# Reading a minibinder's interface with a beta-lactamase

The starting design is an 89-residue minibinder that lays its first helix across a helical surface of a beta-lactamase from Helicobacter suis. The target sequence may be one domain of that protein.

Target: MLKNIWCVVLVGVLCLGQAKGKGGVYYSMAQKAYQNKDYQKALEYYKKAASMGNVRAYFNLGIMYGNGEGVAQDTDKAIKYFEKACDLGDVDGCEAIK

Starting design: MSKAEKEKRERDKKEIIRLKAFLFFLLQQLAQQPEPSEEEKRRATRKFKRELKEIEKNPDPEQTVKDLRKLIAKLQRYMAEVAAAAAAQ

In silico complex, binder last:
């Protein structure tokens, strides 16, 4: 339908609220998978949450690449994800690349 | 600075980022624990983040790596103490 147009028209308030809502669900699913050591599912759900505007998911992708959880350890990719989190306002993402 | 010194400095800088990723992972694990209280967990998180900022005042990457490892060990001990206390209840 017109979900994308609806979001664009109300970008400020509703996009942030919708990102926390939908992206928050995938973020929660990612955290559950992570707790169960299902790192592949955690990675998948964090990527989905990030694509839906969950800023904290970018930060957690940085953590997973930094630690090599579900993926080969890759500091350069971790930096890119932390930079994205920082650009979107995540203070911990900024701190990670300082 | 020699090529070897530049390469070590770059390795230490990348190690700092890896260690911070692990530190933030541990802080998120602490936040998900049922104990201690949410206020105590927030207070502990603020304390560890303040200590990180103090460590980063030293511009020497090698010293930062050493201090970060100590901070991580300190957080791991705290988390083990909290887990042991919860199991004893």

Along that helix, the binder's K14 and I17 lie near target T75, its A21 faces target G66 and F82, and its F25 meets target Y34. The binder's K20 and F24 reach the target's C-terminal end, around E95 and A96, as does part of the second helix. All structures and outcomes here are computed predictions, untested by experiment.

Each trial alters the working design, meaning the best one so far.

## The face of the first helix

Trial 1. The binder's K14 rests on target T75 and forms a salt bridge with D76. True or false: K14Y would favor binding.

Result: True, as predicted, and K14Y enters the working design. Y14 trades both contacts for target I79. Binder I17 moves from target T75 and F82 to A96 and I97, so rearranged nonpolar packing may outweigh the lost salt bridge.

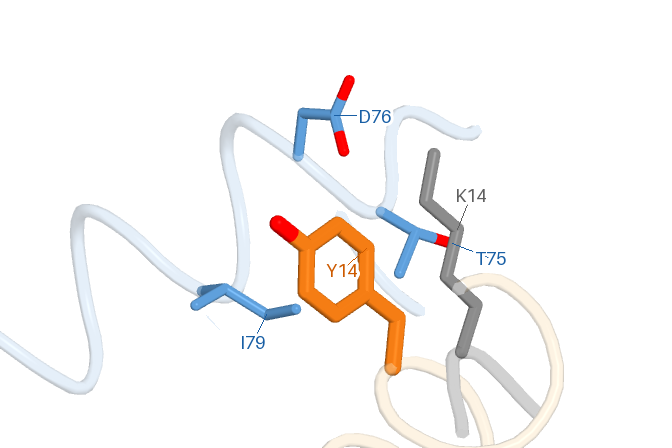
K14Y beside target T75, D76 and I79, with the old side chain gray, the new one orange and target residues blue. The close-ups each come from a single predicted structure, whose polar contacts are dashed; the text follows the consensus of the predictions, so the two can differ.

Trial 2. The binder's K20 hydrogen-bonds to the backbone of target E95 and lies against A96. Would K20H leave binding unaffected?

Result: No, predicted binding drops sharply. H20 finds no lasting partner, and the binder sits differently. Lysine's long reach and positive tip probably help anchor the helix.

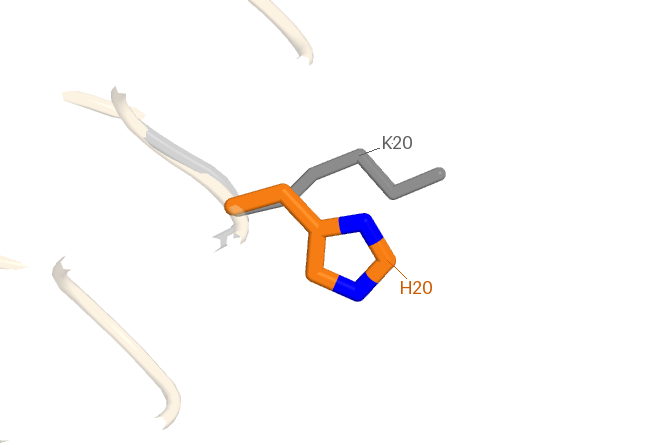
K20H, with the old binder laid onto the new pose and no target residue near enough to draw.

Trial 3. The binder's F25 touches target Y34, N60 and I63. Which binds more strongly, F25H or the working design?

Result: Neither; they look equivalent in the prediction, and F25 stays. H25 still meets target Y34 and I63 and adds a hydrogen bond to Y34. Another flat aromatic ring appears to serve here.

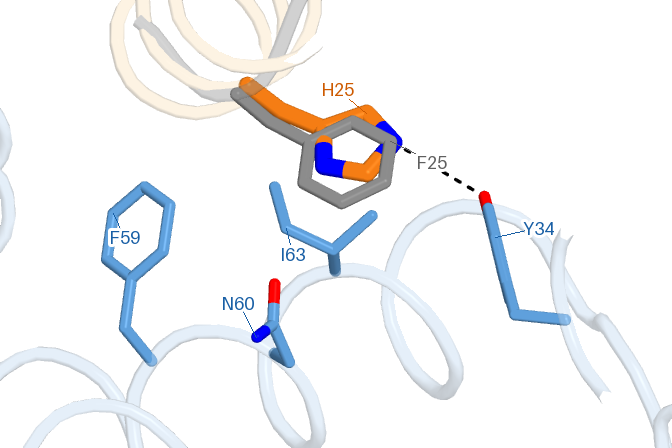
F25H with target Y34, F59, N60 and I63.

Trial 4. The binder's Q28 hydrogen-bonds to target Y27 and R56, while its Q29 grazes target Q35. True or false: Q28T+Q29E would favor binding.

Result: False; computed binding is about the same. T28 keeps the bond to target R56, and E29 remains peripheral, suggesting a tolerant edge.

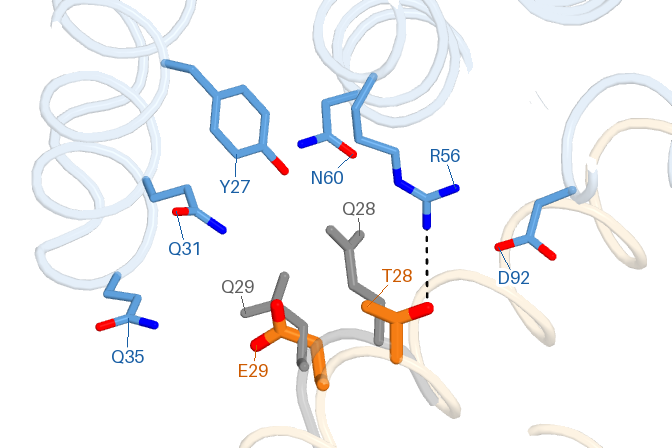
Q28T+Q29E with target residues including Y27, Q35 and R56.

Trial 5. Return to the binder's F25, against target Y34, N60 and I63. Is it true that F25Q would leave binding unaffected?

Result: No, binding is predicted to fall. Q25 makes the same contacts as histidine did, including the hydrogen bond to target Y34. Those contacts do not explain the difference, but a rigid ring may fit better than a flexible amide.

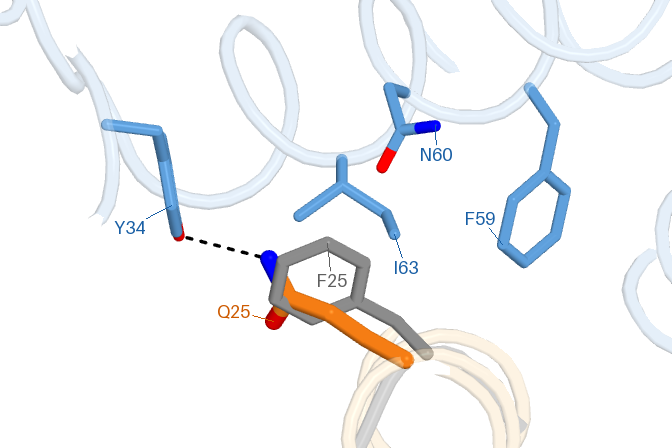
F25Q with target Y34, F59, N60 and I63.

## The patch around target G66 and F82

Trial 6. The binder's R18 hydrogen-bonds to target N67 and the G66 backbone, and its K20 to the target's E95 backbone. Rank R18K+K20E against the working design: which binds more strongly?

Result: The working design, by a wide predicted margin. The variant adopts another pose, with K18 near the like charge of target R56 and E20 lacking any stable contact. Charge reversal near the acidic target E95 is a plausible cause, though the replacements are not separated.

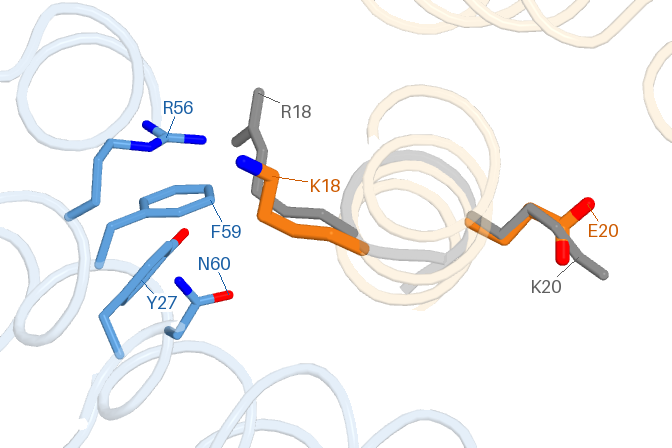
R18K+K20E, with the old binder laid onto the new pose, near target Y27, R56, F59 and N60.

Trial 7. The binder's R18 meets target G66 and N67, while its A21 nestles against target F59 and F82. True or false: R18Y+A21F would favor binding.

Result: False; the pair is predicted to disfavor binding greatly. The binder cannot be placed reliably, so its new contacts are unknown. A large ring in alanine's space may crowd the interface, but either replacement could contribute.

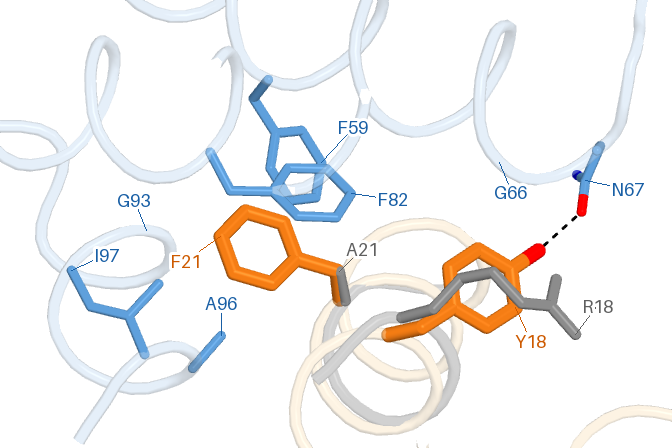
R18Y+A21F with target residues including F59, G66, N67 and F82.

Trial 8. The binder's Y14 leans on target I79, and its R18 hydrogen-bonds to target G66 and N67. Would Y14K+R18F leave binding unaffected?

Result: No, predicted binding rises, and both replacements are carried forward. K14 regains the salt bridge to target D76 while touching I79. F18 spreads over target I63, G66, N67 and F82, and binder F22 moves from target N67 to I63. Glycine has no side chain, so the surface at target G66 probably leaves room for a ring between nonpolar neighbors.

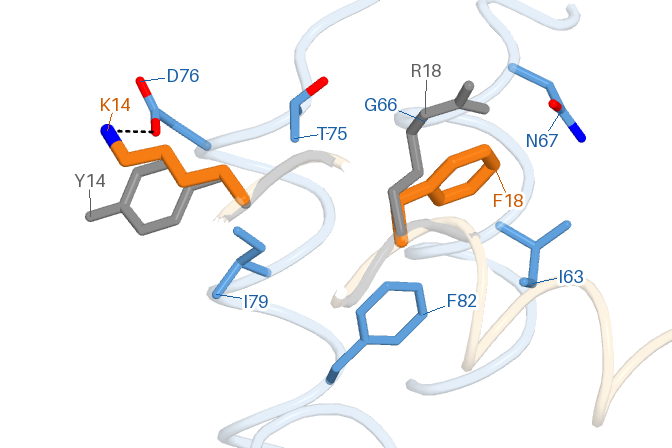
Y14K+R18F with target residues including I63, G66, N67, D76, I79 and F82.

Trial 9. The binder's A21 sits against target F59 and F82. Which binds more strongly, A21I or the working design?

Result: The working design is predicted to be far stronger. I21 touches target G66 and F82, the binder shifts, and its K14 loses the salt bridge. The branched side chain seems too bulky for such a close approach.

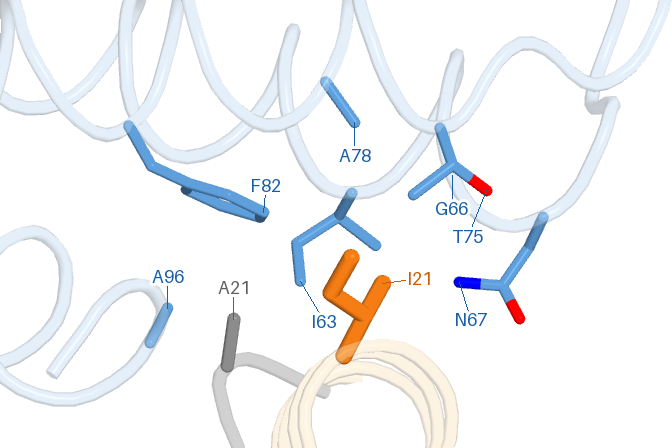
A21I with target residues including I63, G66 and F82.

## The flanks at target I63 and E95

Trial 10. The binder's F24 covers target D92, E95 and A96. True or false: F24A would favor binding.

Result: False; modelled binding hardly changes. A24 reaches only target D92. The ring probably gains little from lying on a largely acidic surface.

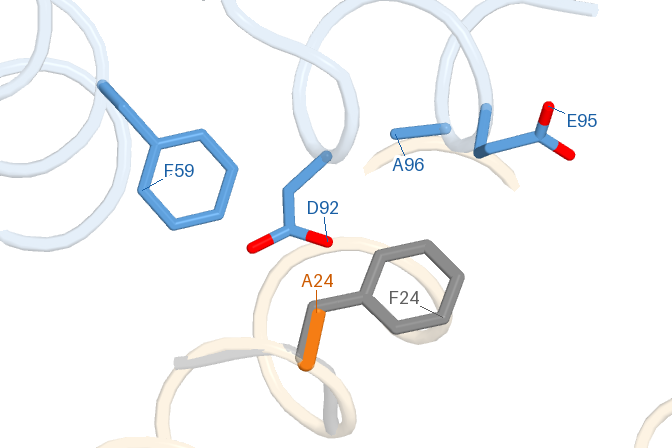
F24A with target F59, D92, E95 and A96.

Trial 11. The binder's F22 rests on target I63. Is it true that F22H would leave binding unaffected?

Result: Yes, essentially unaffected in the prediction. H22 only brushes target I63 and N67, suggesting that close packing here adds little to this design.

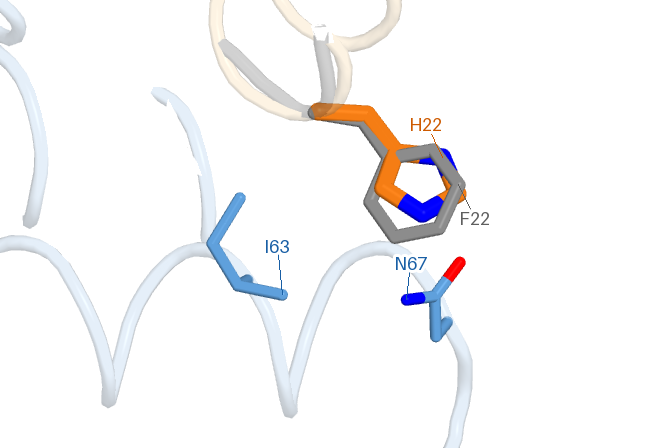
F22H with target I63 and N67.

Trial 12. The binder's F18 covers target I63, G66, N67 and F82, while its K20 hydrogen-bonds to the backbone of target E95 and K98. How does F18M+K20F rank against the working design?

Result: The working design is expected to bind more strongly. M18 retains only target G66 and F82, and F20 touches target A96 without the backbone bonds. Either loss could account for the decline.

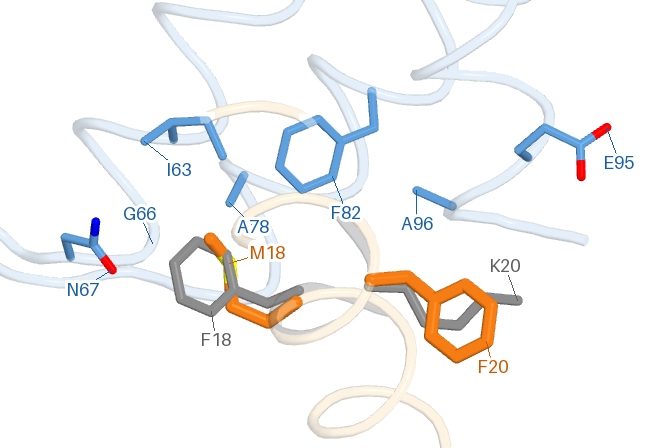
F18M+K20F with target residues including G66, F82, E95 and A96.

Trial 13. The binder's F18 lies over the patch at target G66, and its F22 touches target I63 next door. True or false: F18S+F22Y would favor binding.

Result: False; predicted binding stays about level. S18 scarcely reaches target G66 and F82, while Y22 contacts target I63 and N67. Tyrosine may partly compensate for the missing ring, but the contacts do not fully explain this tolerance.

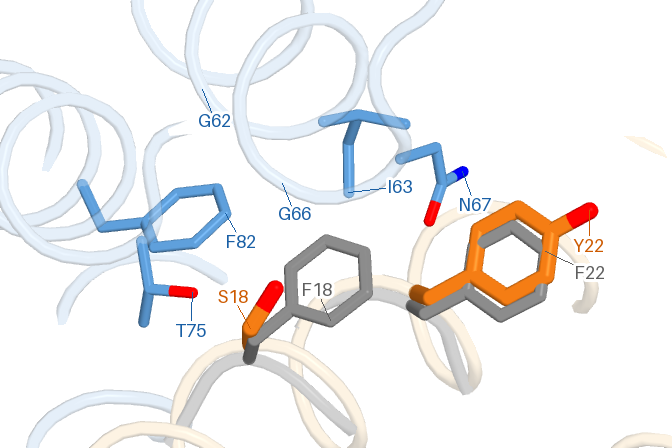
F18S+F22Y with target residues including I63, G66, N67 and F82.

Trial 14. The binder's K14 pairs with target D76 and touches I79, and its K20 holds the backbone of target E95 and K98. Would K14L+K20H leave binding unaffected?

Result: No, computed binding falls steeply. L14 keeps only target I79, H20 has no consistent contact, and binder F24 leaves target D92 and E95. Given trial 2, K20H is probably sufficient to explain the drop.

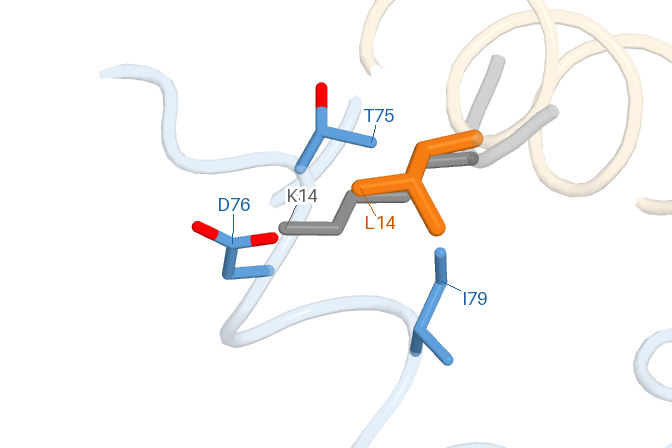
K14L with target T75, D76 and I79.

## Along the helix from target I79 to Y34

Trial 15. The binder's I17 contacts target I79, A96 and I97. Which binds more strongly, I17A or the working design?

Result: Neither; the predictions are comparable. A17 touches only target I79, so isoleucine's extra reach appears dispensable.

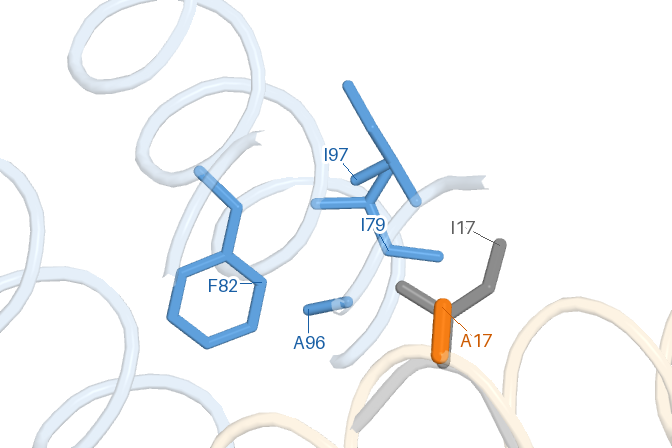
I17A with target I79, F82, A96 and I97.

Trial 16. The binder's F25 meets target Y34, N60 and I63, while its Q29 skims target Y34. True or false: F25L+Q29L would favor binding.

Result: False; it is predicted to weaken binding. L25 keeps target Y34 and I63 but loses N60, and L29 settles against target Q35. This fits a preference for a ring at position 25, although Q29L may share responsibility.

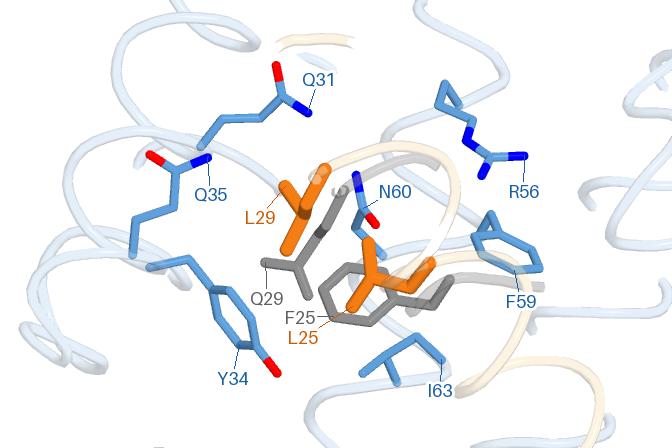
F25L+Q29L with target residues including Y34, Q35, N60 and I63.

Trial 17. The binder's A21 faces target F59 and F82, and its Q28 now only just reaches target R56. Would A21S+Q28H leave binding unaffected?

Result: Yes, modelled binding is essentially unchanged. S21 preserves alanine's contacts, and H28 lies against target R56. Serine is presumably small enough to fit where isoleucine is not.

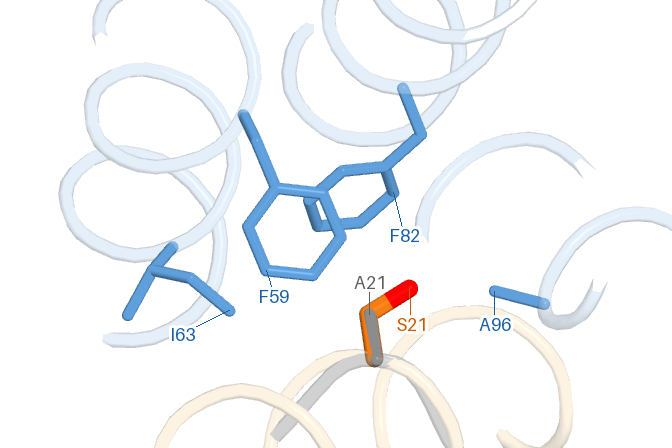
A21S with target F59, I63, F82 and A96.

Trial 18. The binder's I17 touches target I79, A96 and I97, and its F24 touches target D92, E95 and A96. Which binds more strongly, I17L+F24R or the working design?

Result: The working design, by a large computed margin. L17 keeps only target I97, R24 keeps only target E95, and binder K20 loses its hold on target E95 and A96. Both altered positions accept alanine, so disturbing the lysine between them is a likelier cause than lost packing. Which replacement does this is unresolved.

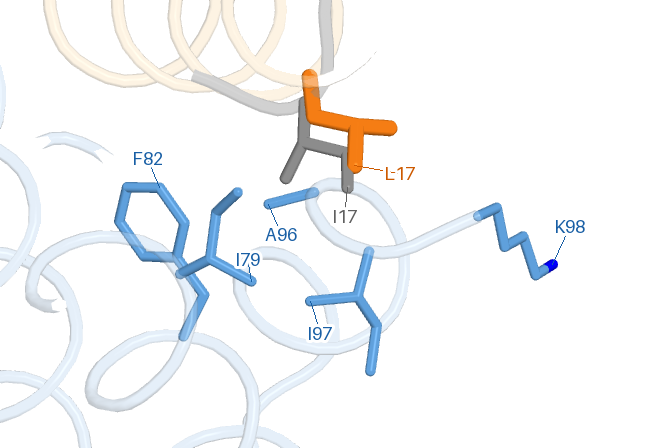
I17L with target I79, F82, A96, I97 and K98.

Trial 19. The binder's F24 lies across target D92, E95 and A96. True or false: F24L would favor binding.

Result: False; binding is expected to stay much the same. L24 retains target D92 and E95, and binder E56, on the second helix, comes near the like charge of target E95. As with alanine, the ring seems unnecessary.

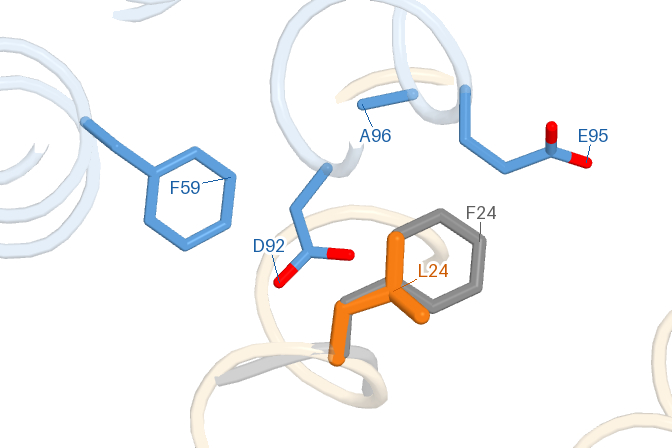
F24L with target F59, D92, E95 and A96.

## The whole interface

The best design overall comes from trial 8: MSKAEKEKRERDKKEIIFLKAFLFFLLQQLAQQPEPSEEEKRRATRKFKRELKEIEKNPDPEQTVKDLRKLIAKLQRYMAEVAAAAAAQ

Its interface is modelled with confidence, and it is predicted to bind far better than the starting design. Because position 14 returns to lysine, R18F is the only net replacement and accounts for that gain.

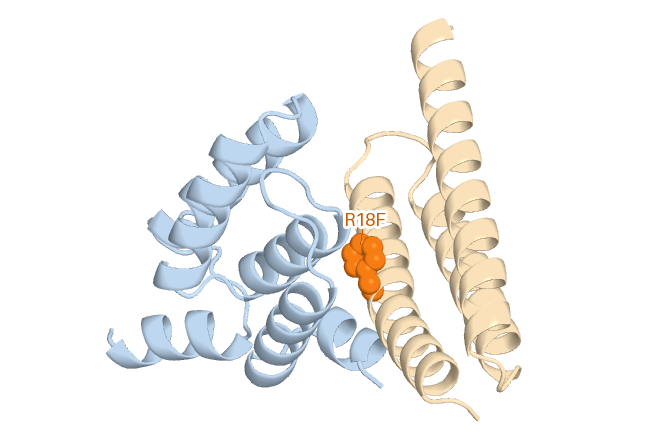
The final complex, with the target pale blue, the binder pale orange and the side chain changed by R18F as orange spheres.

The predictions favor a helix that presents lysine at binder position 20 to the backbone of target E95 and K98, a small residue at 21 to target F59 and F82, and an aromatic ring at 25 to target Y34 and I63. At binder position 18 they prefer phenylalanine to arginine for the patch around target G66, although serine there is tolerated alongside tyrosine at 22.

At binder position 14, lysine supplies a salt bridge to target D76. Tyrosine is predicted to do better alongside binder R18, but is untested with F18. Positions 17 and 24 each accept alanine, and 22, 28 and 29 tolerate some polar replacements.

The predictions argue against replacing or dislodging the binder's K20, adding bulk at 21, removing the ring at 25, or combining I17L with F24R.